Redesigning the contact face of a minibinder for PTS Gat IIA

The target is PTS Gat IIA from Lactobacillus, a component of the phosphotransferase system that bacteria use to take up and phosphorylate sugars. The binder is an 82-residue chain with four helices. Nothing here was tested at the bench: the structures, and every effect on binding, are a model's predictions.

Target sequence: MKNRILVSEAKNETLNSYQDAIKVTGQQFINEKMILPQYVDACIDREKEYPTGLELKNDMGIAIPHGNQKFVKESGISFLRLSQPVNFGLMSDATKQVSCKFVFNLALFEGEQQLNMLRQLMGLFRDEKFIDFISKSDLNSIQKFLTQKLVF
Starting binder sequence: QDFFDLAFDLFERFLKNQPDPDEEFFEKLERLQDRLRRLLDDKDDDDFDEDDRQTLNFALFIIRHLMYYLKTGDFRRARRAQ

The predicted pose of the binder on its target:
Amino acid sequence: MKNRILVSEAKNETLNSYQDAIKVTGQQFINEKMILPQYVDACIDREKEYPTGLELKNDMGIAIPHGNQKFVKESGISFLRLSQPVNFGLMSDATKQVSCKFVFNLALFEGEQQLNMLRQLMGLFRDEKFIDFISKSDLNSIQKFLTQKLVF
Amino acid sequence: QDFFDLAFDLFERFLKNQPDPDEEFFEKLERLQDRLRRLLDDKDDDDFDEDDRQTLNFALFIIRHLMYYLKTGDFRRARRAQ
């Protein structure tokens, strides 16, 4: 059974840029053959013009980069937790940045699927208990929770 | 009415109706985006706490997301057959 939720963590390596975070999360999709190679560059190009950094309470940031659906073969989410936050452009003002500890790369095939997923994720992001959970829990627990909670 | 729910309802309504958006529709979305940005920039508004600001940020994200997809046509099955 193919897993639609992929998880990773950068503990011992510092990522230097949002492009690196998109490449790391995109590589997870490549390893599972869920995207065409062009997805990663398209995702980076989109992020440059339409940044996805979200500022949450307590100076916590989340980025939700997503690429062109024409390069998506199987829908999925690639989650990355960073010990050293990475700056993404702020969604509401691209001239500003937000320090993101979490990255949810969204490889989604359809417009309605993507909208439904965004609604679910933003509902979770508003919940401080969820933020505390993804901050502290092991990756397997996070993957299991997201797989059970999110509906593609 | 929560701006978060309003933004999703607008996006959902657009996807369900599958209109051929014209320049007037894009201009309406741009005006909505500008209105949301002005609300976010009003730091002296005592009605806005952190939850309200977060809700506006999410609504703005959804509106910009819709604008991106309308401009690129990436998620539309068919705007009009060529």

In the starting model, helix 1 of the binder lay along a target helix. Its Phe4, Phe8, Phe11 and Leu15 covered target residues such as Leu115, Leu118 and Met122, while its Asp2, Asp5 and Asp9 paired with target Arg126 and Arg119. Helix 3 filled the centre, with Phe58 and Phe61 over a nonpolar patch that included target Leu54, Ile64, Met91 and Phe125. At the edges, binder Arg37 hydrogen-bonded to the backbone of target Ser92, and binder Asp74 to target Asn68. Each step below changed the working design, meaning the best version so far, and a replacement was kept only if the prediction improved.

Step 1. The replacement was tyrosine 68 to tryptophan, in helix 3 of the binder. Tyr68 packed against target Arg46 and Tyr50. The change was predicted to be neutral, so the working design kept its tyrosine. Trp68 rested on the same two target residues, probably because it is also a large aromatic side chain.

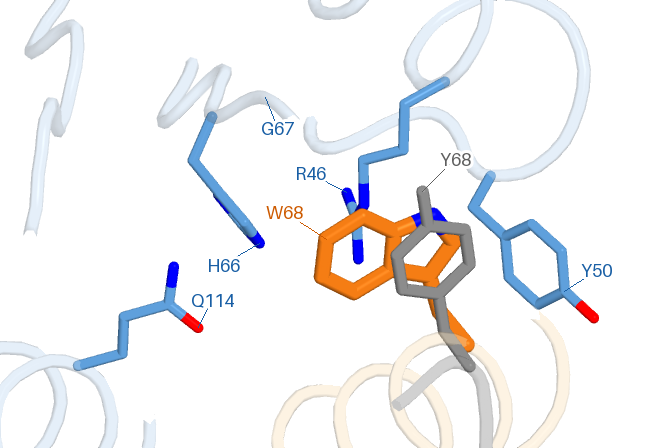
Tyrosine 68 to tryptophan, with the old side chain in gray, the new one in orange and target residues, including Arg46 and Tyr50, in blue. Only one of the repeated predictions is pictured each time, with dashes for its possible hydrogen bonds; the description keeps to bonds found in a majority of the models.

Step 2. Three helix 3 replacements came together: aspartate 51 to glutamate, leucine 60 to isoleucine and phenylalanine 61 to glutamine. Asp51 formed a salt bridge with target Lys57, Leu60 lay on Met91 and Ser92, and Phe61 reached Thr52, Ile64, His66, Met91, Leu118 and Met122. The set was predicted to be deleterious and was dropped. The model did not place this variant reliably, so its new contacts cannot be read. Glutamine's smaller nonpolar surface may have cost packing in the centre, but the three changes were not separated.

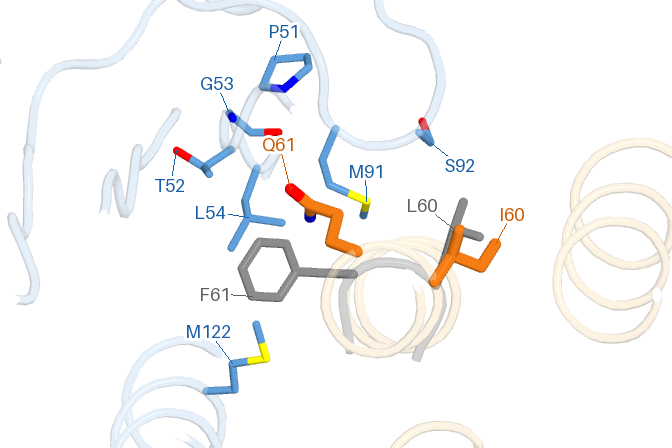
Phenylalanine 61 to glutamine and leucine 60 to isoleucine, laid onto the earlier pose near target Leu54, Met91, Ser92 and Met122.

Step 3. Aspartate 9 to tyrosine changed helix 1, where Asp9 formed a salt bridge with target Arg119. The modelled interaction stayed about as strong, and the aspartate was retained. Tyr9 made no lasting contact with the target. Binder Asp5 still paired with Arg119, which may be why losing one of two acidic partners mattered little.

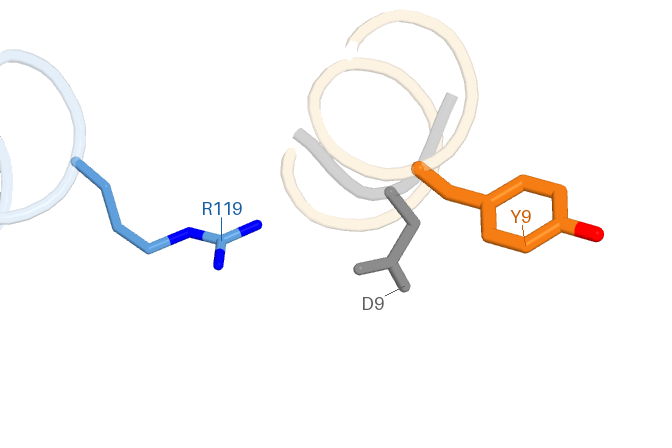
Aspartate 9 to tyrosine, beside target Arg119.

Step 4. Next came leucine 15 to arginine in helix 1, with arginine 64 to proline and histidine 65 to serine in helix 3. Leu15 packed on target Glu112 and Leu115, and Arg64 on Tyr50 and Met91. His65 hydrogen-bonded to Arg46, His66 and Gln114 and also touched Leu118. Together the replacements were predicted to be strongly deleterious, and none was carried forward. Again no reliable placement emerged. Proline tends to disrupt helices, so it is a plausible contributor, though the set does not isolate it.

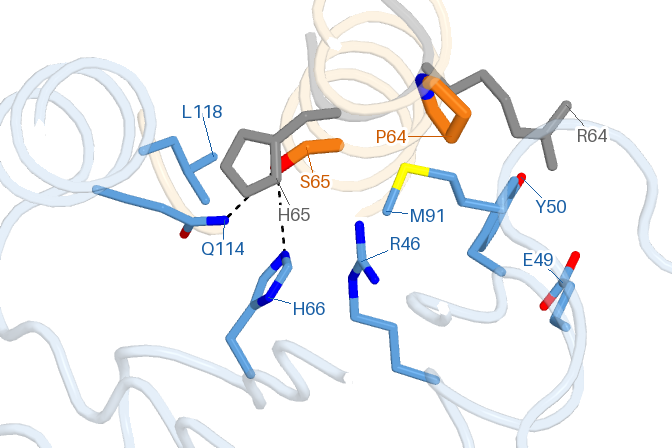
Histidine 65 to serine and arginine 64 to proline, near target Arg46, Tyr50, Met91 and Gln114.

Step 5. Glutamate 50 to aspartate shortened an acidic side chain in helix 3 that lay against target Lys57. The prediction was neutral, and Glu50 stayed. Asp50 still touched Lys57, and keeping the negative charge beside a lysine probably explains the small effect. Elsewhere, binder Phe61 lost its contacts with target Thr52 and His66, while binder Tyr69 gained one with Glu110.

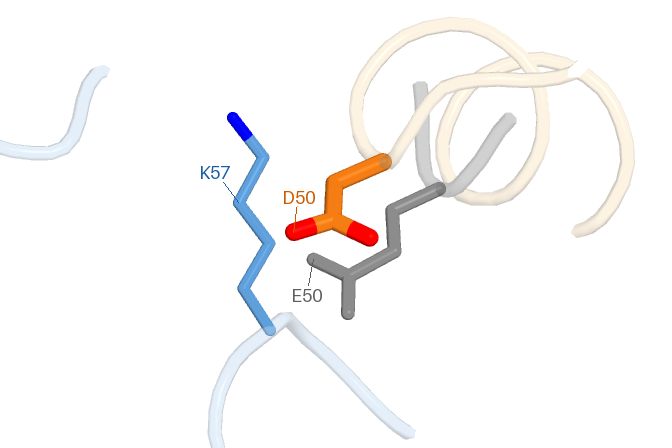
Glutamate 50 to aspartate, beside target Lys57.

Step 6. This step combined phenylalanine 8 to valine in helix 1 with arginine 64 to glutamine and tyrosine 69 to leucine in helix 3. Phe8 packed on target Leu115, Leu118 and Arg119, Arg64 lay on Tyr50 and Met91, and Tyr69 had no lasting contact. The set was predicted to be strongly beneficial, and all three replacements joined the working design. Val8 kept Leu115 and Arg119, Gln64 kept Tyr50, and Leu69 still touched nothing steadily. The binder also shifted on the target: its Phe4 gained Arg119, while its Asp5 lost the salt bridge there. These contacts do not explain so large a gain, nor show which replacement mattered.

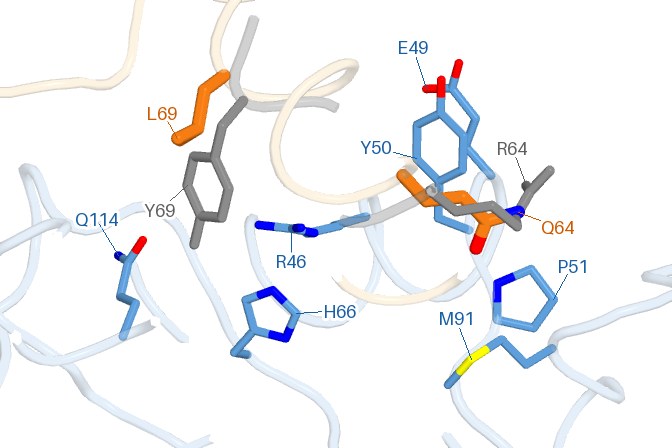
Arginine 64 to glutamine and tyrosine 69 to leucine, near target Tyr50, Met91 and Gln114.

Step 7. Glutamate 12 to arginine and leucine 15 to glutamine altered helix 1, and phenylalanine 58 to valine altered helix 3. Glu12 packed on target Leu115, Leu15 on Gly111, and Phe58 on Leu54, Leu118, Leu121, Met122 and Phe125. The modelled interaction became weaker, so all three were set aside. Arg12 gained a salt bridge with target Glu112 and Gln15 stayed on Gly111, but Val58 touched only Met122. The smaller side chain at 58 may have left the nonpolar patch poorly covered, although the replacements were made together.

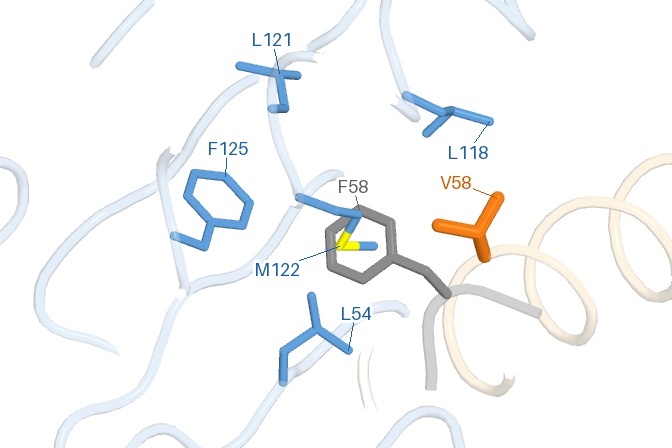
Phenylalanine 58 to valine, among target Leu54, Leu118, Leu121, Met122 and Phe125.

Step 8. Phenylalanine 61 to methionine was made alone in helix 3. In the working design Phe61 packed on target Thr52, Ile64, His66, Met91 and Leu118. The replacement was predicted to be neutral, and Phe61 remained. Met61 lost only Thr52 from that group, and its backbone gained a hydrogen bond to Arg46. Methionine is also sizeable and nonpolar, which probably let it stand in.

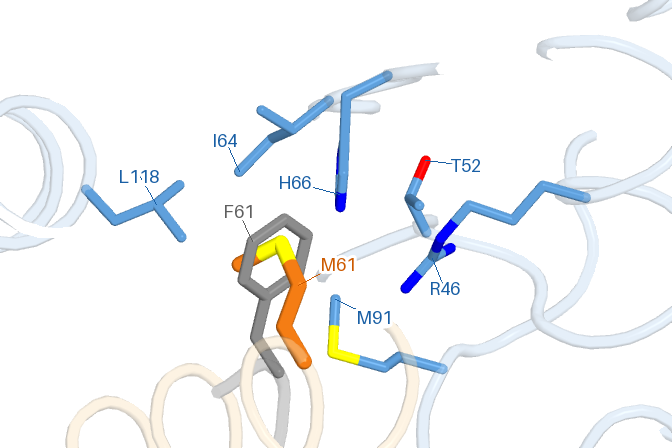
Phenylalanine 61 to methionine, among target Arg46, Ile64, His66, Met91 and Leu118.

Step 9. Leucine 40 to phenylalanine in helix 2 was joined by leucine 60 to isoleucine and phenylalanine 61 to asparagine in helix 3. Leu40 packed on target Ser92, Leu60 on Met91 and Ser92, and Phe61 on the centre described in the previous step. A large weakening was predicted, and the working design was left alone. Phe40 lost its contact and Ile60 kept only a marginal one with Ser92. Asn61 hydrogen-bonded to Ser92 and packed on Leu54 and Met91, but no longer on Ile64, His66 or Leu118. The pose shifted too. Reduced nonpolar packing is a likely cause, shared among the three positions.

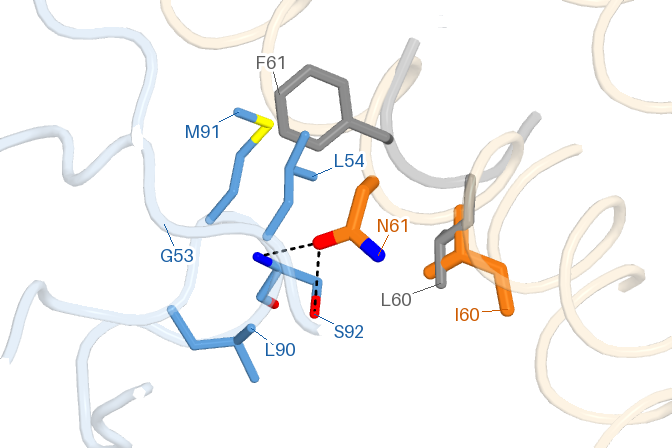
Phenylalanine 61 to asparagine and leucine 60 to isoleucine, with the old binder laid onto the new pose near target Leu54, Met91 and Ser92.

Step 10. Aspartate 44 to glutamine fell in a binder loop, where Asp44 had no lasting contact with the target. The effect was predicted to be neutral, and the aspartate was kept. Gln44 made no lasting contact either, which fits a position away from the interface. Two hydrogen bonds elsewhere, from binder Arg53 to the backbone of target Glu55 and from binder Lys71 to target Tyr50, were no longer seen.

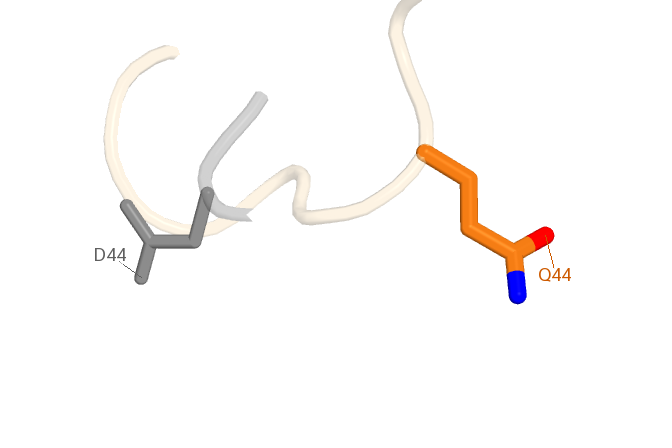
Aspartate 44 to glutamine, with the old binder laid onto the new pose and no target residue close enough to show.

Step 11. Histidine 65 to serine, part of an earlier set, was now made alone in helix 3. His65 hydrogen-bonded to and packed on target Arg46 and Gln114. The replacement was predicted to be beneficial, and Ser65 entered the working design. It kept the hydrogen bond to Arg46 but gave up Gln114. Elsewhere, binder Asp5 regained its salt bridge with Arg119, and binder Asp51 formed one with Arg126. These added charge pairs may account for the gain.

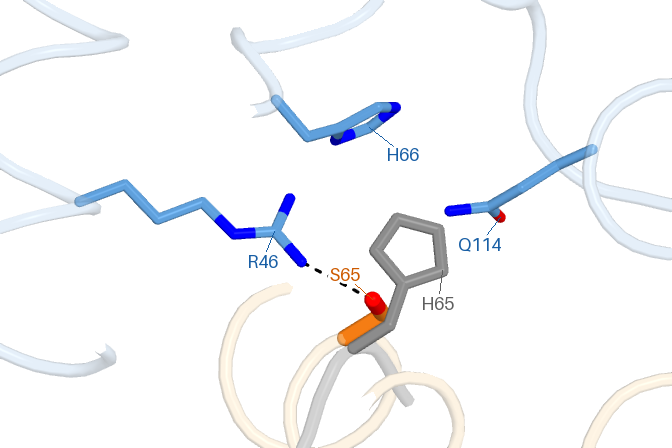
Histidine 65 to serine, near target Arg46, His66 and Gln114.

Step 12. Leucine 15 to glutamine, glutamine 54 to methionine and arginine 76 to glutamate were spread over helices 1, 3 and 4. Leu15 only grazed target Gly111, Gln54 packed on Leu56 and Arg126, and Arg76 had no lasting contact. The combination was predicted to be neutral and was not adopted. Gln15 stayed at the margin, Glu76 remained free, and Met54 exchanged Leu56 for Phe125 while keeping Arg126. That similar amount of contact may explain the balance.

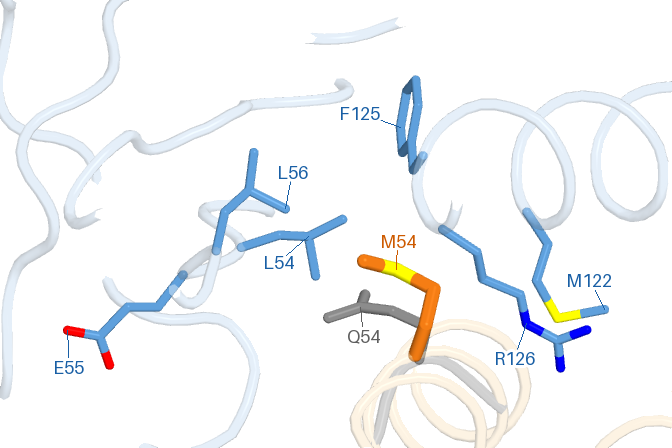
Glutamine 54 to methionine, near target Leu56, Phe125 and Arg126.

Step 13. Glutamate 50 to leucine and leucine 60 to phenylalanine changed helix 3, and arginine 77 to valine changed helix 4. Glu50 packed on target Leu56 and Lys57 and hydrogen-bonded to the backbone of Lys57. Leu60 covered Met91 and Ser92, and Arg77 lay on Lys70. The set was predicted to be deleterious and was rejected. Leu50 kept only packing on Lys57, Phe60 held both its partners, and Val77 lost Lys70. Leucine can neither hydrogen-bond through its side chain nor offer charge to a lysine, which may have contributed, but the set leaves this unproven.

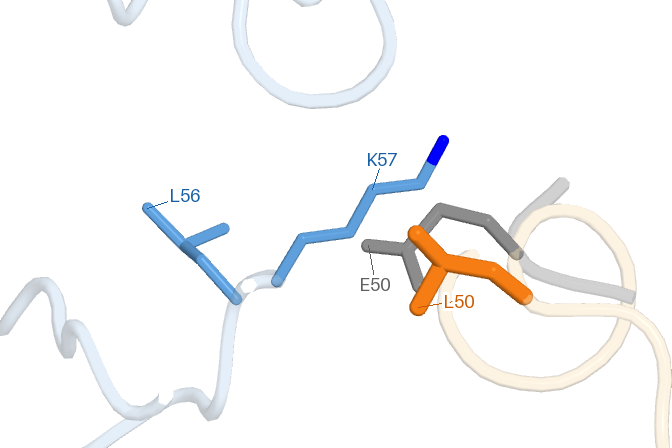
Glutamate 50 to leucine, beside target Leu56 and Lys57.

Step 14. Phenylalanine 58 to valine was then made by itself. Phe58 packed on target Leu54, Ile64, Leu118, Leu121, Met122 and Phe125. This was predicted to be strongly deleterious, and the phenylalanine stayed. Val58 reached only Met122, and binder Phe4 and Asp5 lost their contacts with Met122 and Arg119. The simplest reading is that valine is too small to cover this nonpolar patch.

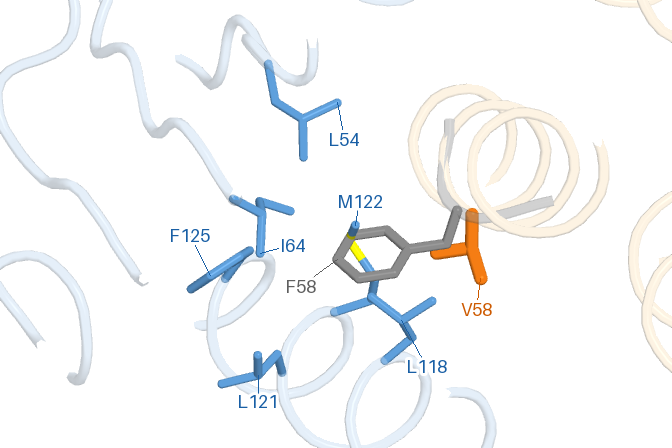
Phenylalanine 58 to valine as a single change, among target Leu54, Ile64, Leu118, Leu121, Met122 and Phe125.

Step 15. Three more helix 3 replacements were grouped: isoleucine 62 to methionine, leucine 69 to methionine and lysine 71 to leucine. Ile62 packed on target Leu115 and Leu118, Leu69 on Glu110, and Lys71 formed a salt bridge with Glu49. The modelled interaction weakened greatly, and the set was discarded. Met62 kept both partners, Met69 had only marginal contacts, and Leu71 moved to Tyr50. An uncharged leucine cannot pair with Glu49, a plausible part of the loss, though the changes were not tested apart.

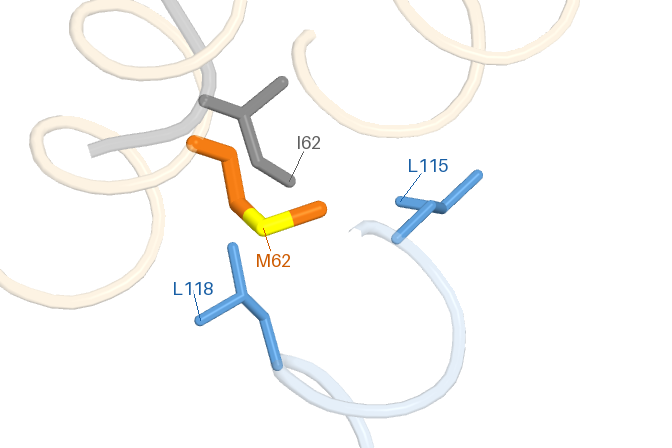
Isoleucine 62 to methionine, beside target Leu115 and Leu118.

Step 16. Asparagine 57 to isoleucine replaced a polar helix 3 side chain that packed on target Leu54. It was predicted to be deleterious, so Asn57 was kept. Ile57 packed on Met91 instead. Binder Asp5 lost its salt bridge with Arg119, though binder Glu12 gained one, and binder Arg37 and Leu40 came away from Ser92. The branched, nonpolar side chain may simply fit less well here.

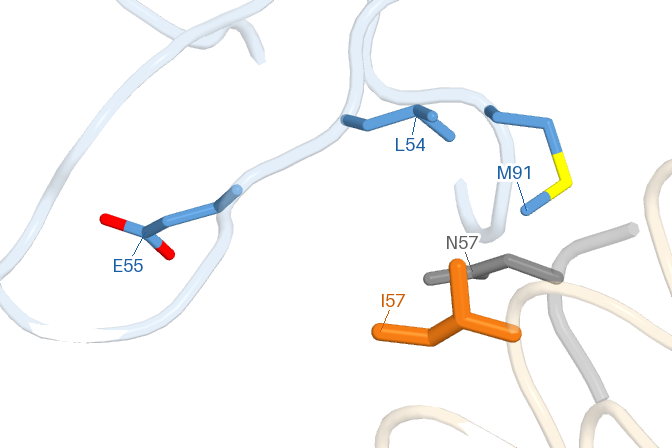
Asparagine 57 to isoleucine, near target Leu54, Glu55 and Met91.

Step 17. Asparagine 57 to leucine tried another nonpolar side chain at the same place, against the same contact with target Leu54. This too was predicted to be deleterious, and the asparagine remained. Leu57 had only marginal contacts with Glu55, Met91 and Ser92. As with isoleucine, Asp5 lost Arg119 and Arg37 lost Ser92. The shared pattern suggests that a nonpolar side chain suits this spot poorly.

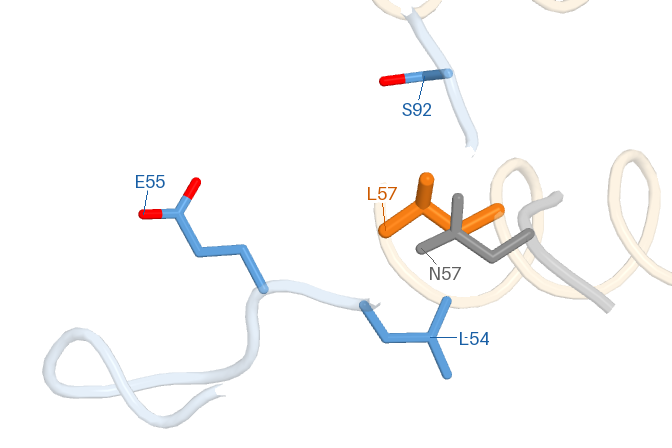
Asparagine 57 to leucine, near target Leu54, Glu55 and Ser92.

Step 18. Leucine 60 to tyrosine was a single change in helix 3, where Leu60 packed on target Met91 and Ser92. The prediction was strongly deleterious, and Leu60 was retained. Tyr60 touched the same two residues, but the whole pose shifted, and binder Val8 lost Leu115 while Asp5 lost Arg119. Tyrosine's greater bulk may have pushed the binder out of its better position.

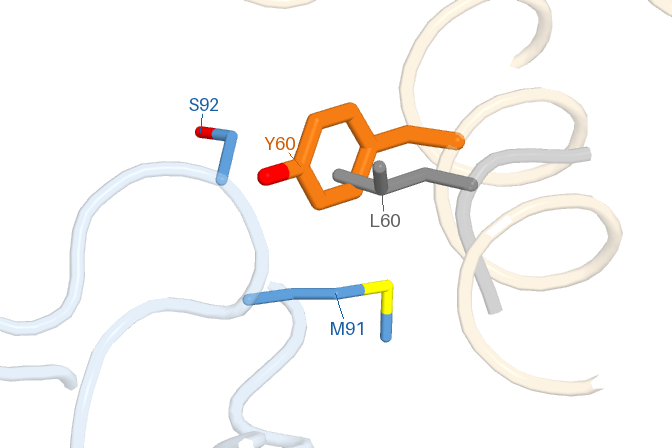
Leucine 60 to tyrosine, beside target Met91 and Ser92.

Step 19. Aspartate 34 to arginine in helix 2 accompanied glutamine 54 to methionine and phenylalanine 61 to aspartate in helix 3. Asp34 had no lasting contact, Gln54 packed on target Leu56 and Arg126, and Phe61 on Ile64, His66, Met91 and Leu118. The set was predicted to be neutral, and the working design was unchanged. Arg34 stayed free, and Met54 packed on Phe125 and Arg126. Asp61 formed a salt bridge with Arg46 and a hydrogen bond to His66, which may have offset the packing it lost on Ile64 and Leu118.

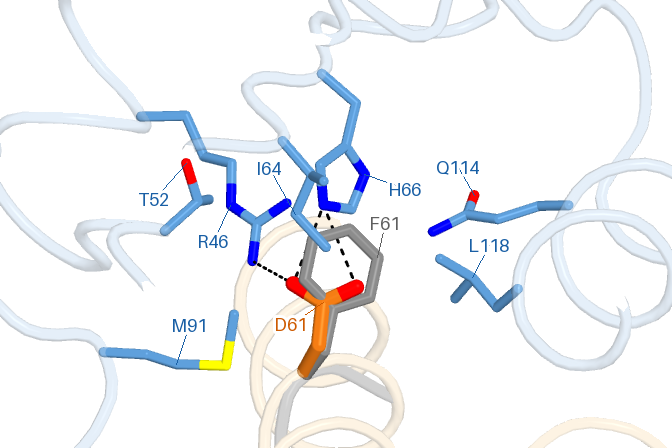
Phenylalanine 61 to aspartate, among target Arg46, Ile64, His66, Met91 and Leu118.

The best design overall was therefore the one reached at step 11. It differs from the start by valine 8, glutamine 64, serine 65 and leucine 69, and is predicted to bind much more strongly than the start.

Final binder sequence: QDFFDLAVDLFERFLKNQPDPDEEFFEKLERLQDRLRRLLDDKDDDDFDEDDRQTLNFALFIIQSLMYLLKTGDFRRARRAQ

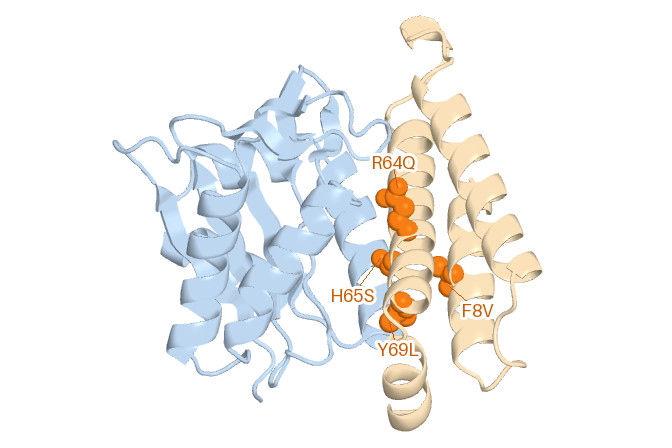
The whole final complex, with the target in pale blue, the binder in pale orange and the side chains that differ from the start as orange spheres.

What this target wants from a binder

The predictions favor a large aromatic side chain at binder position 58, over target Leu54, Ile64, Leu118, Leu121, Met122 and Phe125. Shrinking it to valine was costly even as a lone change. Position 60, facing Met91 and Ser92, favors leucine. Tyrosine alone was strongly unfavorable, while isoleucine and phenylalanine appeared only in unsuccessful sets. Position 61 is more forgiving: methionine was neutral alone and aspartate neutral in company, whereas glutamine and asparagine appeared only in sets that weakened the prediction.

Around the centre, position 57 favors asparagine over isoleucine or leucine. Position 65 favors serine over histidine in the improved background, and position 68 accepts either tyrosine or tryptophan beside Arg46 and Tyr50. Valine 8, glutamine 64 and leucine 69 helped as a group, so their separate worth is unknown.

Charge matters at the rim. Acidic side chains suit target Arg119, Arg126 and Lys57, although aspartate 9 proved dispensable and position 50 took either acid. Lysine 71 opposite Glu49 looks worth keeping, but its loss was never tested alone. The predictions advise against undersized side chains over the nonpolar patch, extra bulk at 60, nonpolar ones at 57 and, more tentatively, proline within helix 3. Whether the final design truly binds remains to be measured.